Sequence changes in a nanobody designed against a RelE/ParE family toxin

The target was a bacterial type II toxin-antitoxin system toxin of the RelE/ParE family.

Target sequence: MSFKVRFSKPFKRSLRHLVQKYRQVQSDLESAIEVLLFYPDLGKVIPNTSGVRKLRVASSNMAKGKRGGFRLLYLVDKEKCCIALLFVYAKSEKKDISRKELESIIEEALRE

Starting nanobody, numbered sequentially along the chain: QVQLVETGGGLVQPGGSLRLSCAASGFTVGLPFMGWARQVPGKGLEWVSYIRYDGDKYYQDSVKGRFTISRDNAKSTVYLQMNSLKPEDTAVYYCATAYDDPDEDEIGLSWGQGTQVTVSS

Co-folded model of the target and the binder:
Amino acid sequence: MSFKVRFSKPFKRSLRHLVQKYRQVQSDLESAIEVLLFYPDLGKVIPNTSGVRKLRVASSNMAKGKRGGFRLLYLVDKEKCCIALLFVYAKSEKKDISRKELESIIEEALRE
Amino acid sequence: QVQLVETGGGLVQPGGSLRLSCAASGFTVGLPFMGWARQVPGKGLEWVSYIRYDGDKYYQDSVKGRFTISRDNAKSTVYLQMNSLKPEDTAVYYCATAYDDPDEDEIGLSWGQGTQVTVSS
């Protein structure tokens, strides 16, 4: 059984923001998403979030080290074999996502 | 932190073989997967093969039967045996791993610096 990927509205909005600054971000994310389709449980669950996972994605534009790069937030629904992409941000622009921001993102993504 | 060092690239004739190695150092215990991607200059990365800690493996269709991935968990090393090489296999090959960063409480994909493989008469 193979997984499908769903691109939520907050994810699309956050990706559009990053594309303007990081030319390779779509390619970097596509590579990570392919790994998630093979290994959906790869990212760590963010505590107290009903299963939202965070995965660090290295940026091709910052290829010299693992520092920086992007953070991809997603949910796995194993019964429907679906990975819902929730949000993506650059570590250089955002150190971490606040609880309020995350709750808002989740609410928007789940109501689609 | 984890660092990845690829070796084994080079120039080889069509039909030839190469064996790539990638050693991970730093916090390398229990790496969930290790693998190889490749990039032709001016194009995006494409996954070639990866192997999970439990031994489960993936191969891109174009390399099945020609490439074999393996890992030595004690040495935190992944290998790619490439046989029956074709000119279209020419690329920079990057080692990749998932790394558990306890200081950031996150898992991420980490990449090596790449090793050139050129298949040419």

All structures and effects on binding were computed rather than measured, each outcome reflecting how a structure prediction model rated the interface.

The variant F33A + D100Q was predicted to bind more weakly than the starting nanobody, which remained the parent sequence. Phe33 in the binder's CDR1 had rested against target Val35, and Asp100 in CDR3 had formed a salt bridge with target Lys44. Losing a hydrophobic ring and a complementary charge could both have mattered, but the variant could not be placed reliably on the target.

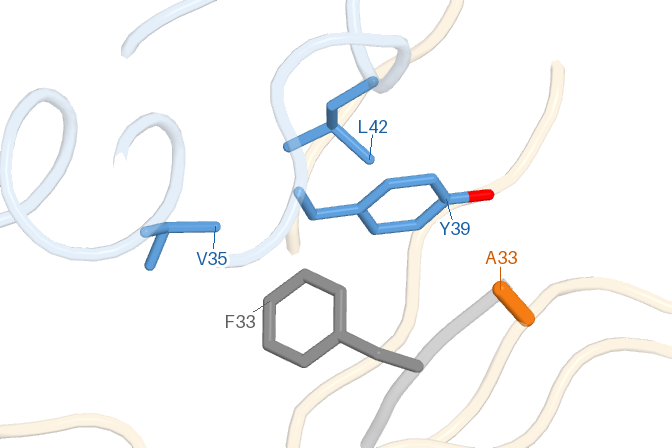
F33A near target Val35, Tyr39 and Leu42, with the old side chain in gray, the new one in orange and target residues in blue. These views use one predicted model apiece and draw its polar contacts as dashes; the text follows the consensus of the predictions, so the two can differ.

Y50R + D105E was also a poorer predicted binder. It put a flexible cation in CDR2, where the binder's Tyr50 had met target Phe38, and lengthened the CDR3 acid that had paired with target Lys44. With no dependable model of the complex, the effects of the two changes remained unresolved.

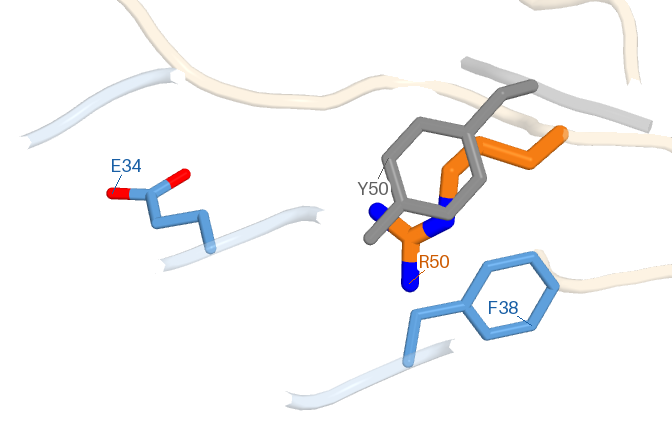
Y50R beside target Glu34 and Phe38.

D100K + D105S was predicted to bind much more weakly. Both binder aspartates had formed salt bridges with target Lys44, and one was now positive and the other neutral. Repulsion was a plausible cause, although the binding arrangement was too uncertain to show it.

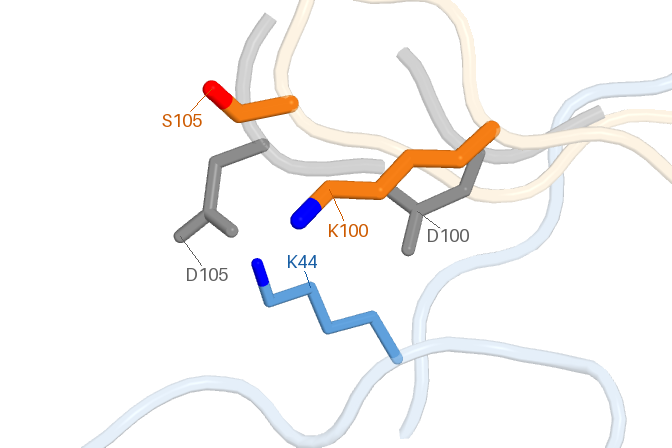
D100K and D105S around target Lys44.

D105N + G108F was expected to be a much stronger binder and became the parent sequence. The binder's Asn105 held target Lys44 through a hydrogen bond in place of the salt bridge. Gly108 in CDR3 had only grazed target Arg56, whereas Phe108 lay against target Arg56, Val57, Ala58 and Lys66. Binder Glu104 also gained a salt bridge with target Arg71, and binder Leu109 a backbone hydrogen bond with target Ala58. The pair may have seated CDR3 more fully along the target's strand, but neither change was tested alone.

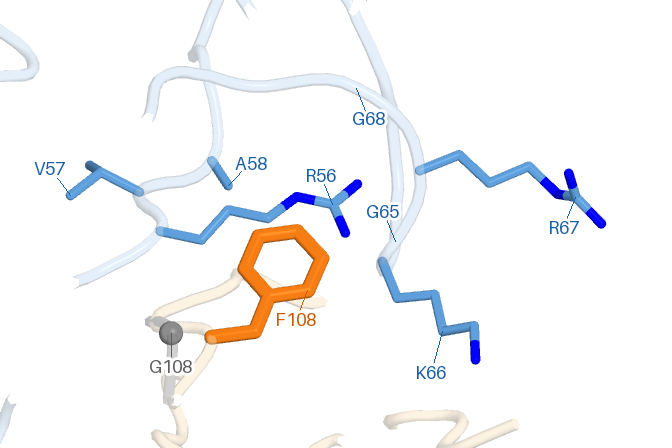
G108F beside target Arg56, Val57, Ala58 and Lys66.

Against this new parent sequence, Y99I + E104K was inferior by the score. Tyr99 in the binder's CDR3 had brushed target Lys66, and isoleucine found no consistent partner. Binder Glu104 had paired with target Arg71 and touched Lys91, while its lysine replacement sat close to target Arg56 and Lys91, probably an unfavorable meeting of positive charges. Binder Asn105 also lost its hydrogen bond, although framework Trp111 gained contact with target Ser31.

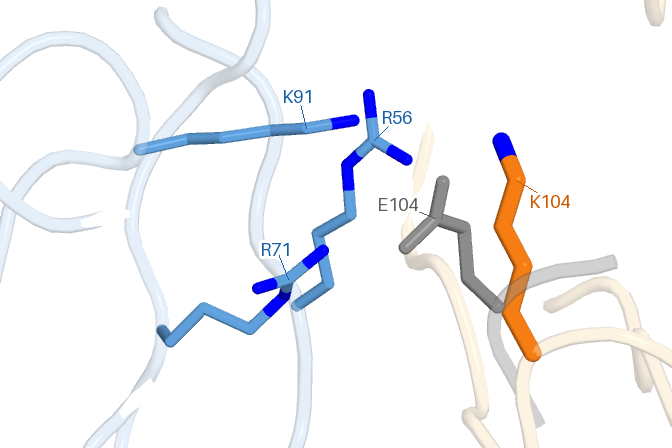
E104K among target Arg56, Arg71 and Lys91.

Y58V + Y99L was a far poorer predicted binder and gave no trustworthy complex. The binder's Tyr58, in CDR2, had only skimmed target Glu34 and Phe38, and its Tyr99 had been similarly marginal at target Lys66. These light contacts did not explain so large a loss.

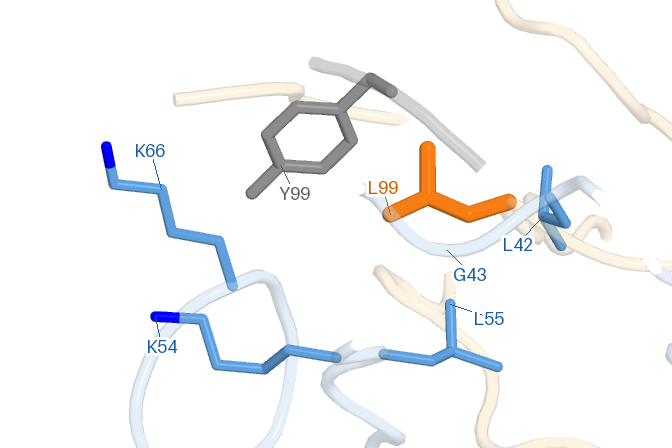
Y99L, overlaid on the parent's pose, near target Leu42, Leu55 and Lys66.

Y58L + I107N was predicted to be very harmful, and its position on the target was uncertain. Besides replacing the lightly engaged Tyr58, it removed the binder's Ile107, a CDR3 residue that had nestled against target Leu42, Lys44 and Leu55 while hydrogen bonding to the backbone of target Arg56. A polar amide was probably ill suited to that largely hydrophobic site.

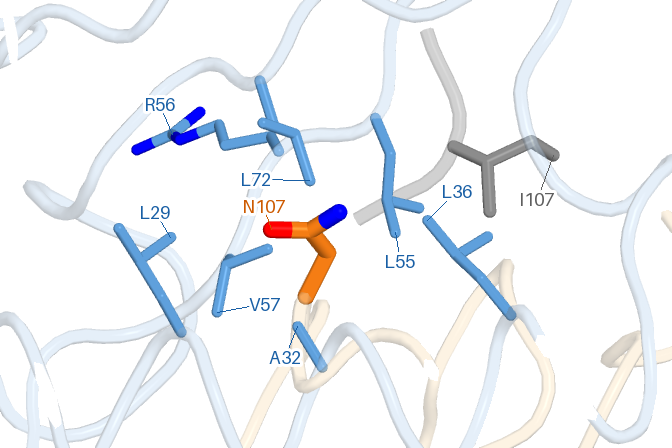
I107N, overlaid on the parent's pose, near target Ala32, Leu36, Leu55 and Val57.

With P32W + E106K, the nanobody was expected to be a much weaker binder. Pro32 in its CDR1 had fitted against target Tyr39 and Leu42, and Glu106 in CDR3 had formed salt bridges with target Arg56 and Arg71. The bulk of tryptophan or a lysine facing arginines could each have been disruptive, but no reliable structure emerged to distinguish them.

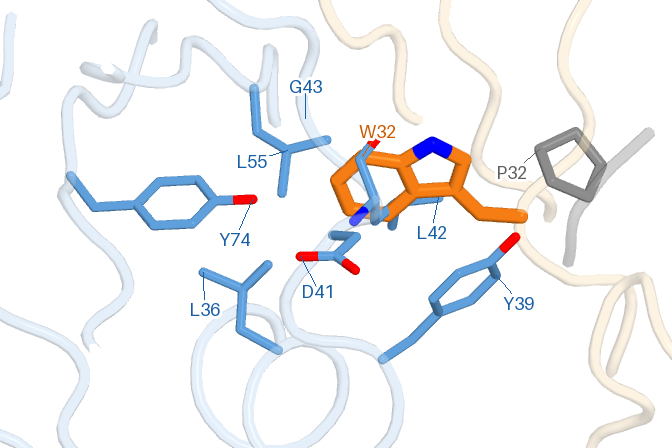
P32W, overlaid on the parent's pose, near target Leu36, Tyr39 and Leu42.

Y50F + L109K was likewise far inferior by the score, with no well-defined complex. The first change took only a hydroxyl from the binder ring that met target Phe38. The second introduced a charge in CDR3, where Leu109 had covered target Ala32 and Val35 and made backbone hydrogen bonds with target Arg56 and Ala58. Burying lysine there seemed the likelier problem, though it was not isolated.

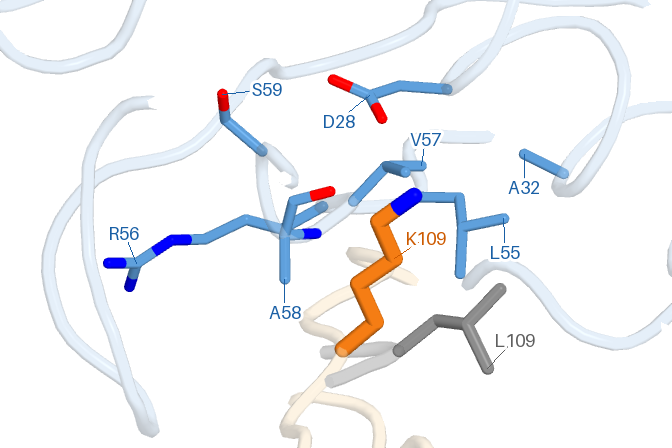
L109K, overlaid on the parent's pose, near target Asp28, Ala32, Val57 and Ala58.

The variant Y99S + I107V was predicted to bind more weakly. Binder Ser99 made no lasting contact with the target. Binder Val107 kept the contacts with target Leu42 and Leu55 and the backbone bond to Arg56, but no longer reached Lys44, and the salt bridge from binder Glu104 to target Arg71 disappeared. Valine may have filled the site less completely than isoleucine.

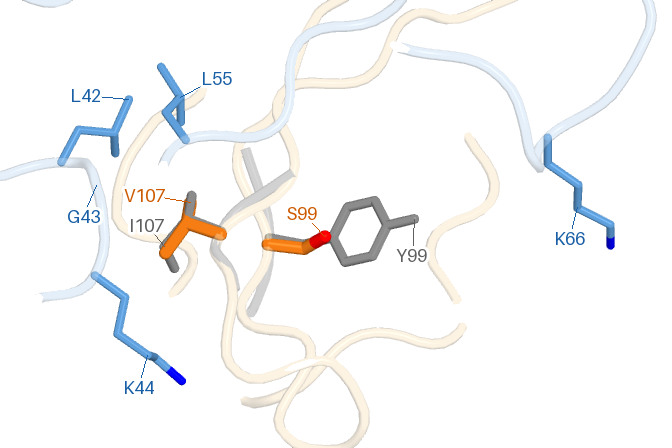
I107V and Y99S with target Leu42, Lys44, Leu55 and Lys66.

F33L + F108V was predicted to bind more tightly and became the parent sequence, retaining D105N. Binder Leu33 kept the contact that phenylalanine had made with target Tyr39 but gave up Val35, and binder Val108 touched only target Arg56. New hydrogen bonds ran from the binder's framework Trp47 to target Glu34 and from its CDR2 Arg52 to the backbone of target Phe38, while binder Asp56 lost contact with Phe38. The smaller side chains may have let the nanobody settle differently against the helix. The broad footprint of Phe108 was evidently dispensable in this combination.

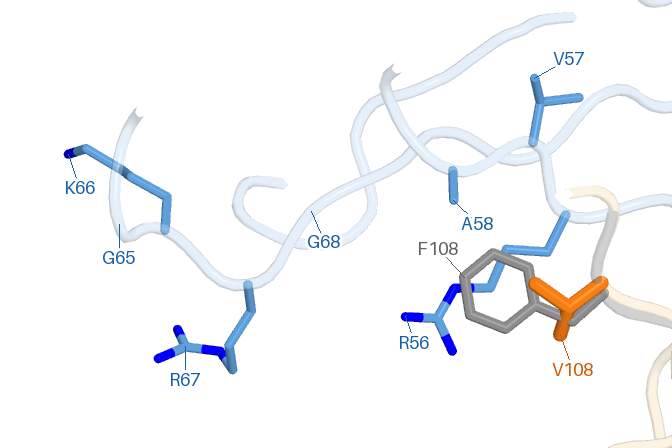
F108V beside target Arg56, Val57, Ala58 and Lys66.

Relative to that parent sequence, E104Y + L109R was a much poorer predicted binder and could not be positioned with confidence. It removed the binder acid that paired with target Arg71 and again placed a cation where Leu109 had covered target Ala32 and Val35. Either a lost salt bridge or a buried charge could have been responsible.

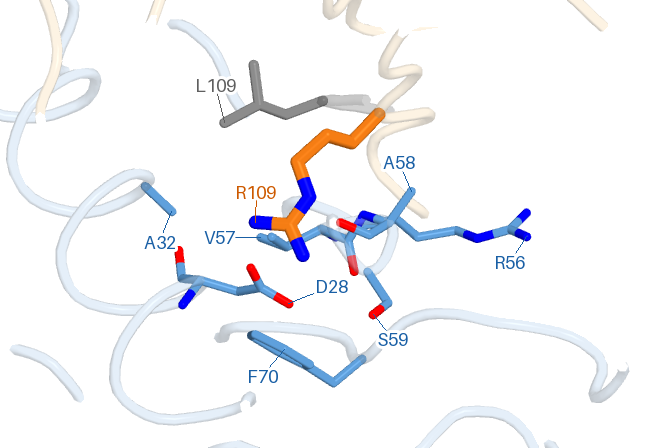
L109R, overlaid on the parent's pose, near target Asp28, Ala32, Val57 and Phe70.

R52K + L109E was also predicted to be very harmful, leaving the binding mode undetermined. The binder's Arg52 had hydrogen bonded to the backbone of target Phe38 and leaned on Tyr39, roles that the shorter lysine might not reproduce. Variants with either charge at binder position 109 had now fared badly, suggesting a need for a hydrophobic side chain, although each carried a second change.

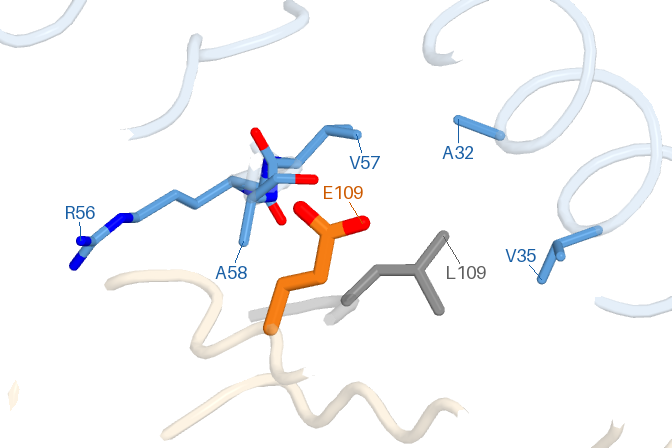
L109E, overlaid on the parent's pose, near target Ala32, Val35 and Val57.

Y58E + V108A was predicted to be harmless but no better, and the parent sequence was kept. Binder Glu58 still met target Phe38, and binder Ala108 still met target Arg56. Binder Glu104 traded its salt bridge with target Arg71 for contact with Lys66, while binder Tyr99 gained a hydrogen bond to target Arg56 and binder Glu106 a salt bridge with target Lys54. These exchanges may have offset one another.

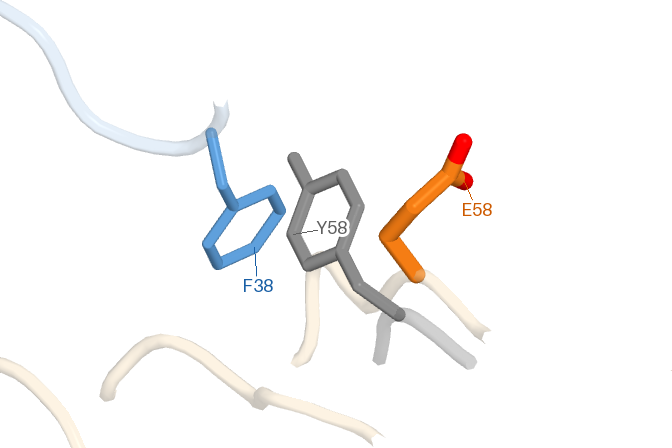
Y58E beside target Phe38.

R52Q + Y58F was expected to be a weaker binder. Binder Phe58 preserved the contact with target Phe38, and binder Gln52 stayed against target Tyr39, but the hydrogen bond that arginine had made to the Phe38 backbone was gone. That loss was the most visible explanation, though the missing tyrosine hydroxyl could have contributed.

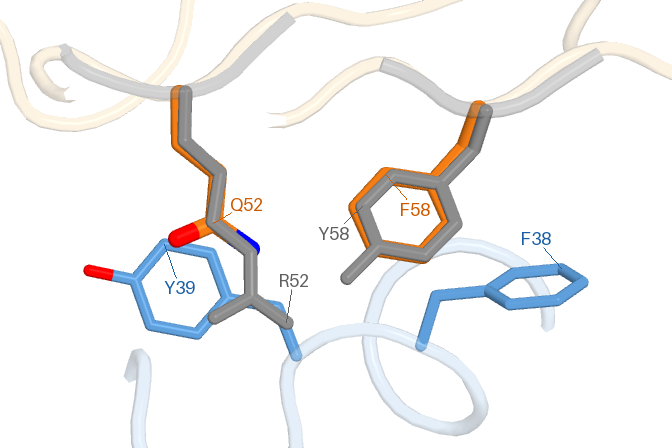
R52Q and Y58F with target Phe38 and Tyr39.

D101Q + V108T was about equal to the parent sequence by the score and was not carried forward. In the binder's CDR3, the salt bridge from Asp101 to target Arg56 gave way to a glancing contact, while Thr108 kept valine's contact with that arginine and added a hydrogen bond. Binder Glu106 gained a salt bridge with target Lys54, but Glu104 and Asn105 lost their links to target Arg71 and Lys44. The basic patch appeared to accept more than one arrangement of polar partners.

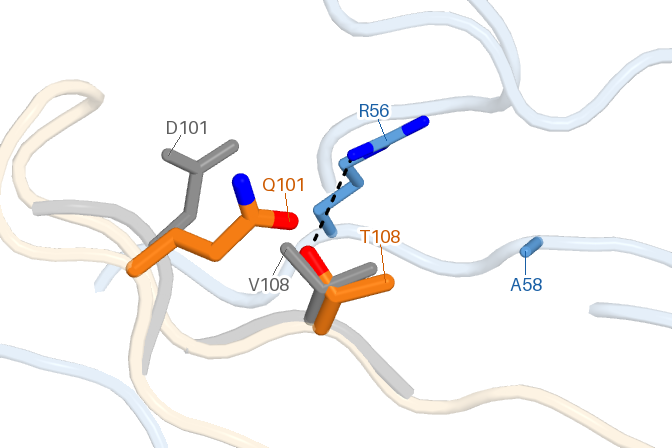
V108T and D101Q with target Arg56 and Ala58.

Y58W + E106Q was predicted to bind far more weakly. Binder Trp58 still touched target Phe38, but binder Gln106 merely lay against target Arg56, without glutamate's salt bridges to Arg56 and Arg71. The hydrogen bonds from binder Trp47 and Arg52 to target Glu34 and Phe38 also vanished. The missing charge probably mattered, and the larger ring may have disturbed the contacts along the helix.

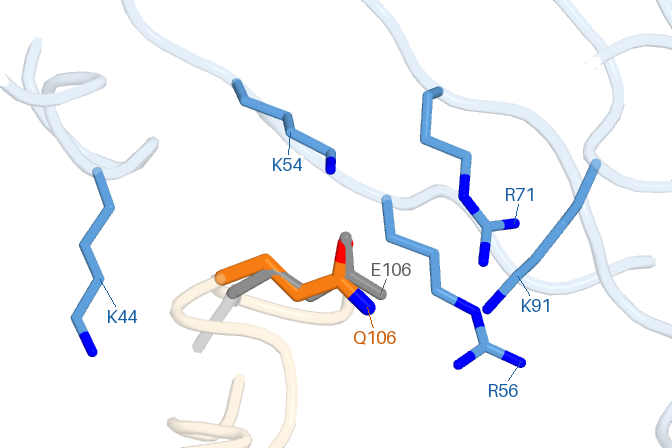
E106Q among target Lys54, Arg56 and Arg71.

The best design overall was therefore the product of F33L + F108V, which differed from the starting nanobody by F33L + D105N + G108V. It was expected to be a much stronger binder than the start, and its interface was modelled with confidence.

Final sequence: QVQLVETGGGLVQPGGSLRLSCAASGFTVGLPLMGWARQVPGKGLEWVSYIRYDGDKYYQDSVKGRFTISRDNAKSTVYLQMNSLKPEDTAVYYCATAYDDPDENEIVLSWGQGTQVTVSS

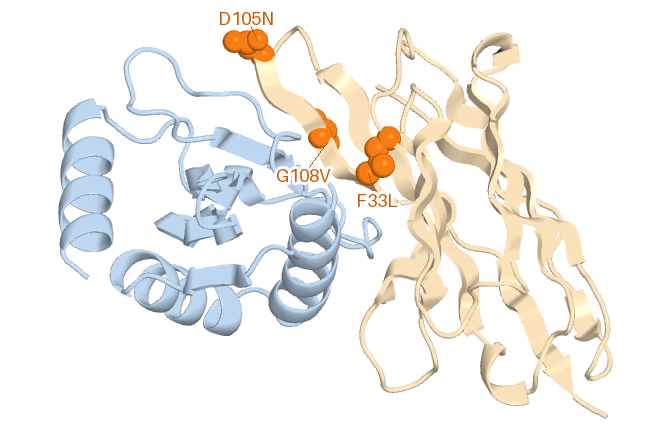
The final complex, with the target in pale blue, the binder in pale orange and side chains that differ from the start as orange spheres.

Because every variant combined two changes, the preferences at single positions remained inferences. The predictions favored an acidic CDR3 facing the target's basic patch, with binder Glu106 paired with target Arg56 and Arg71, Glu104 with Arg71, and Asp100 with Lys44. A neutral asparagine served at binder position 105, and Asp101 could be replaced when Thr108 was present. They also favored hydrophobic Ile107 and Leu109, which covered target Leu42, Leu55, Ala32 and Val35 while their backbones bonded to target Arg56 and Ala58. Between them, binder position 108 accommodated valine, alanine, threonine or phenylalanine, all against target Arg56.

Around target Phe38 and Tyr39, the predictions favored the binder's Pro32, Leu33, Tyr50 and the hydrogen-bonding Arg52, with framework Trp47 at target Glu34. Binder position 58 tolerated glutamate in one pairing but showed no simple rule, and every variant that replaced the lightly engaged Tyr99 lost ground. The changes to avoid, on these predictions, were lysine at binder positions 100, 104 or 106, loss of the charge at 106, a smaller or polar residue at 107, and a charge of either sign at 109.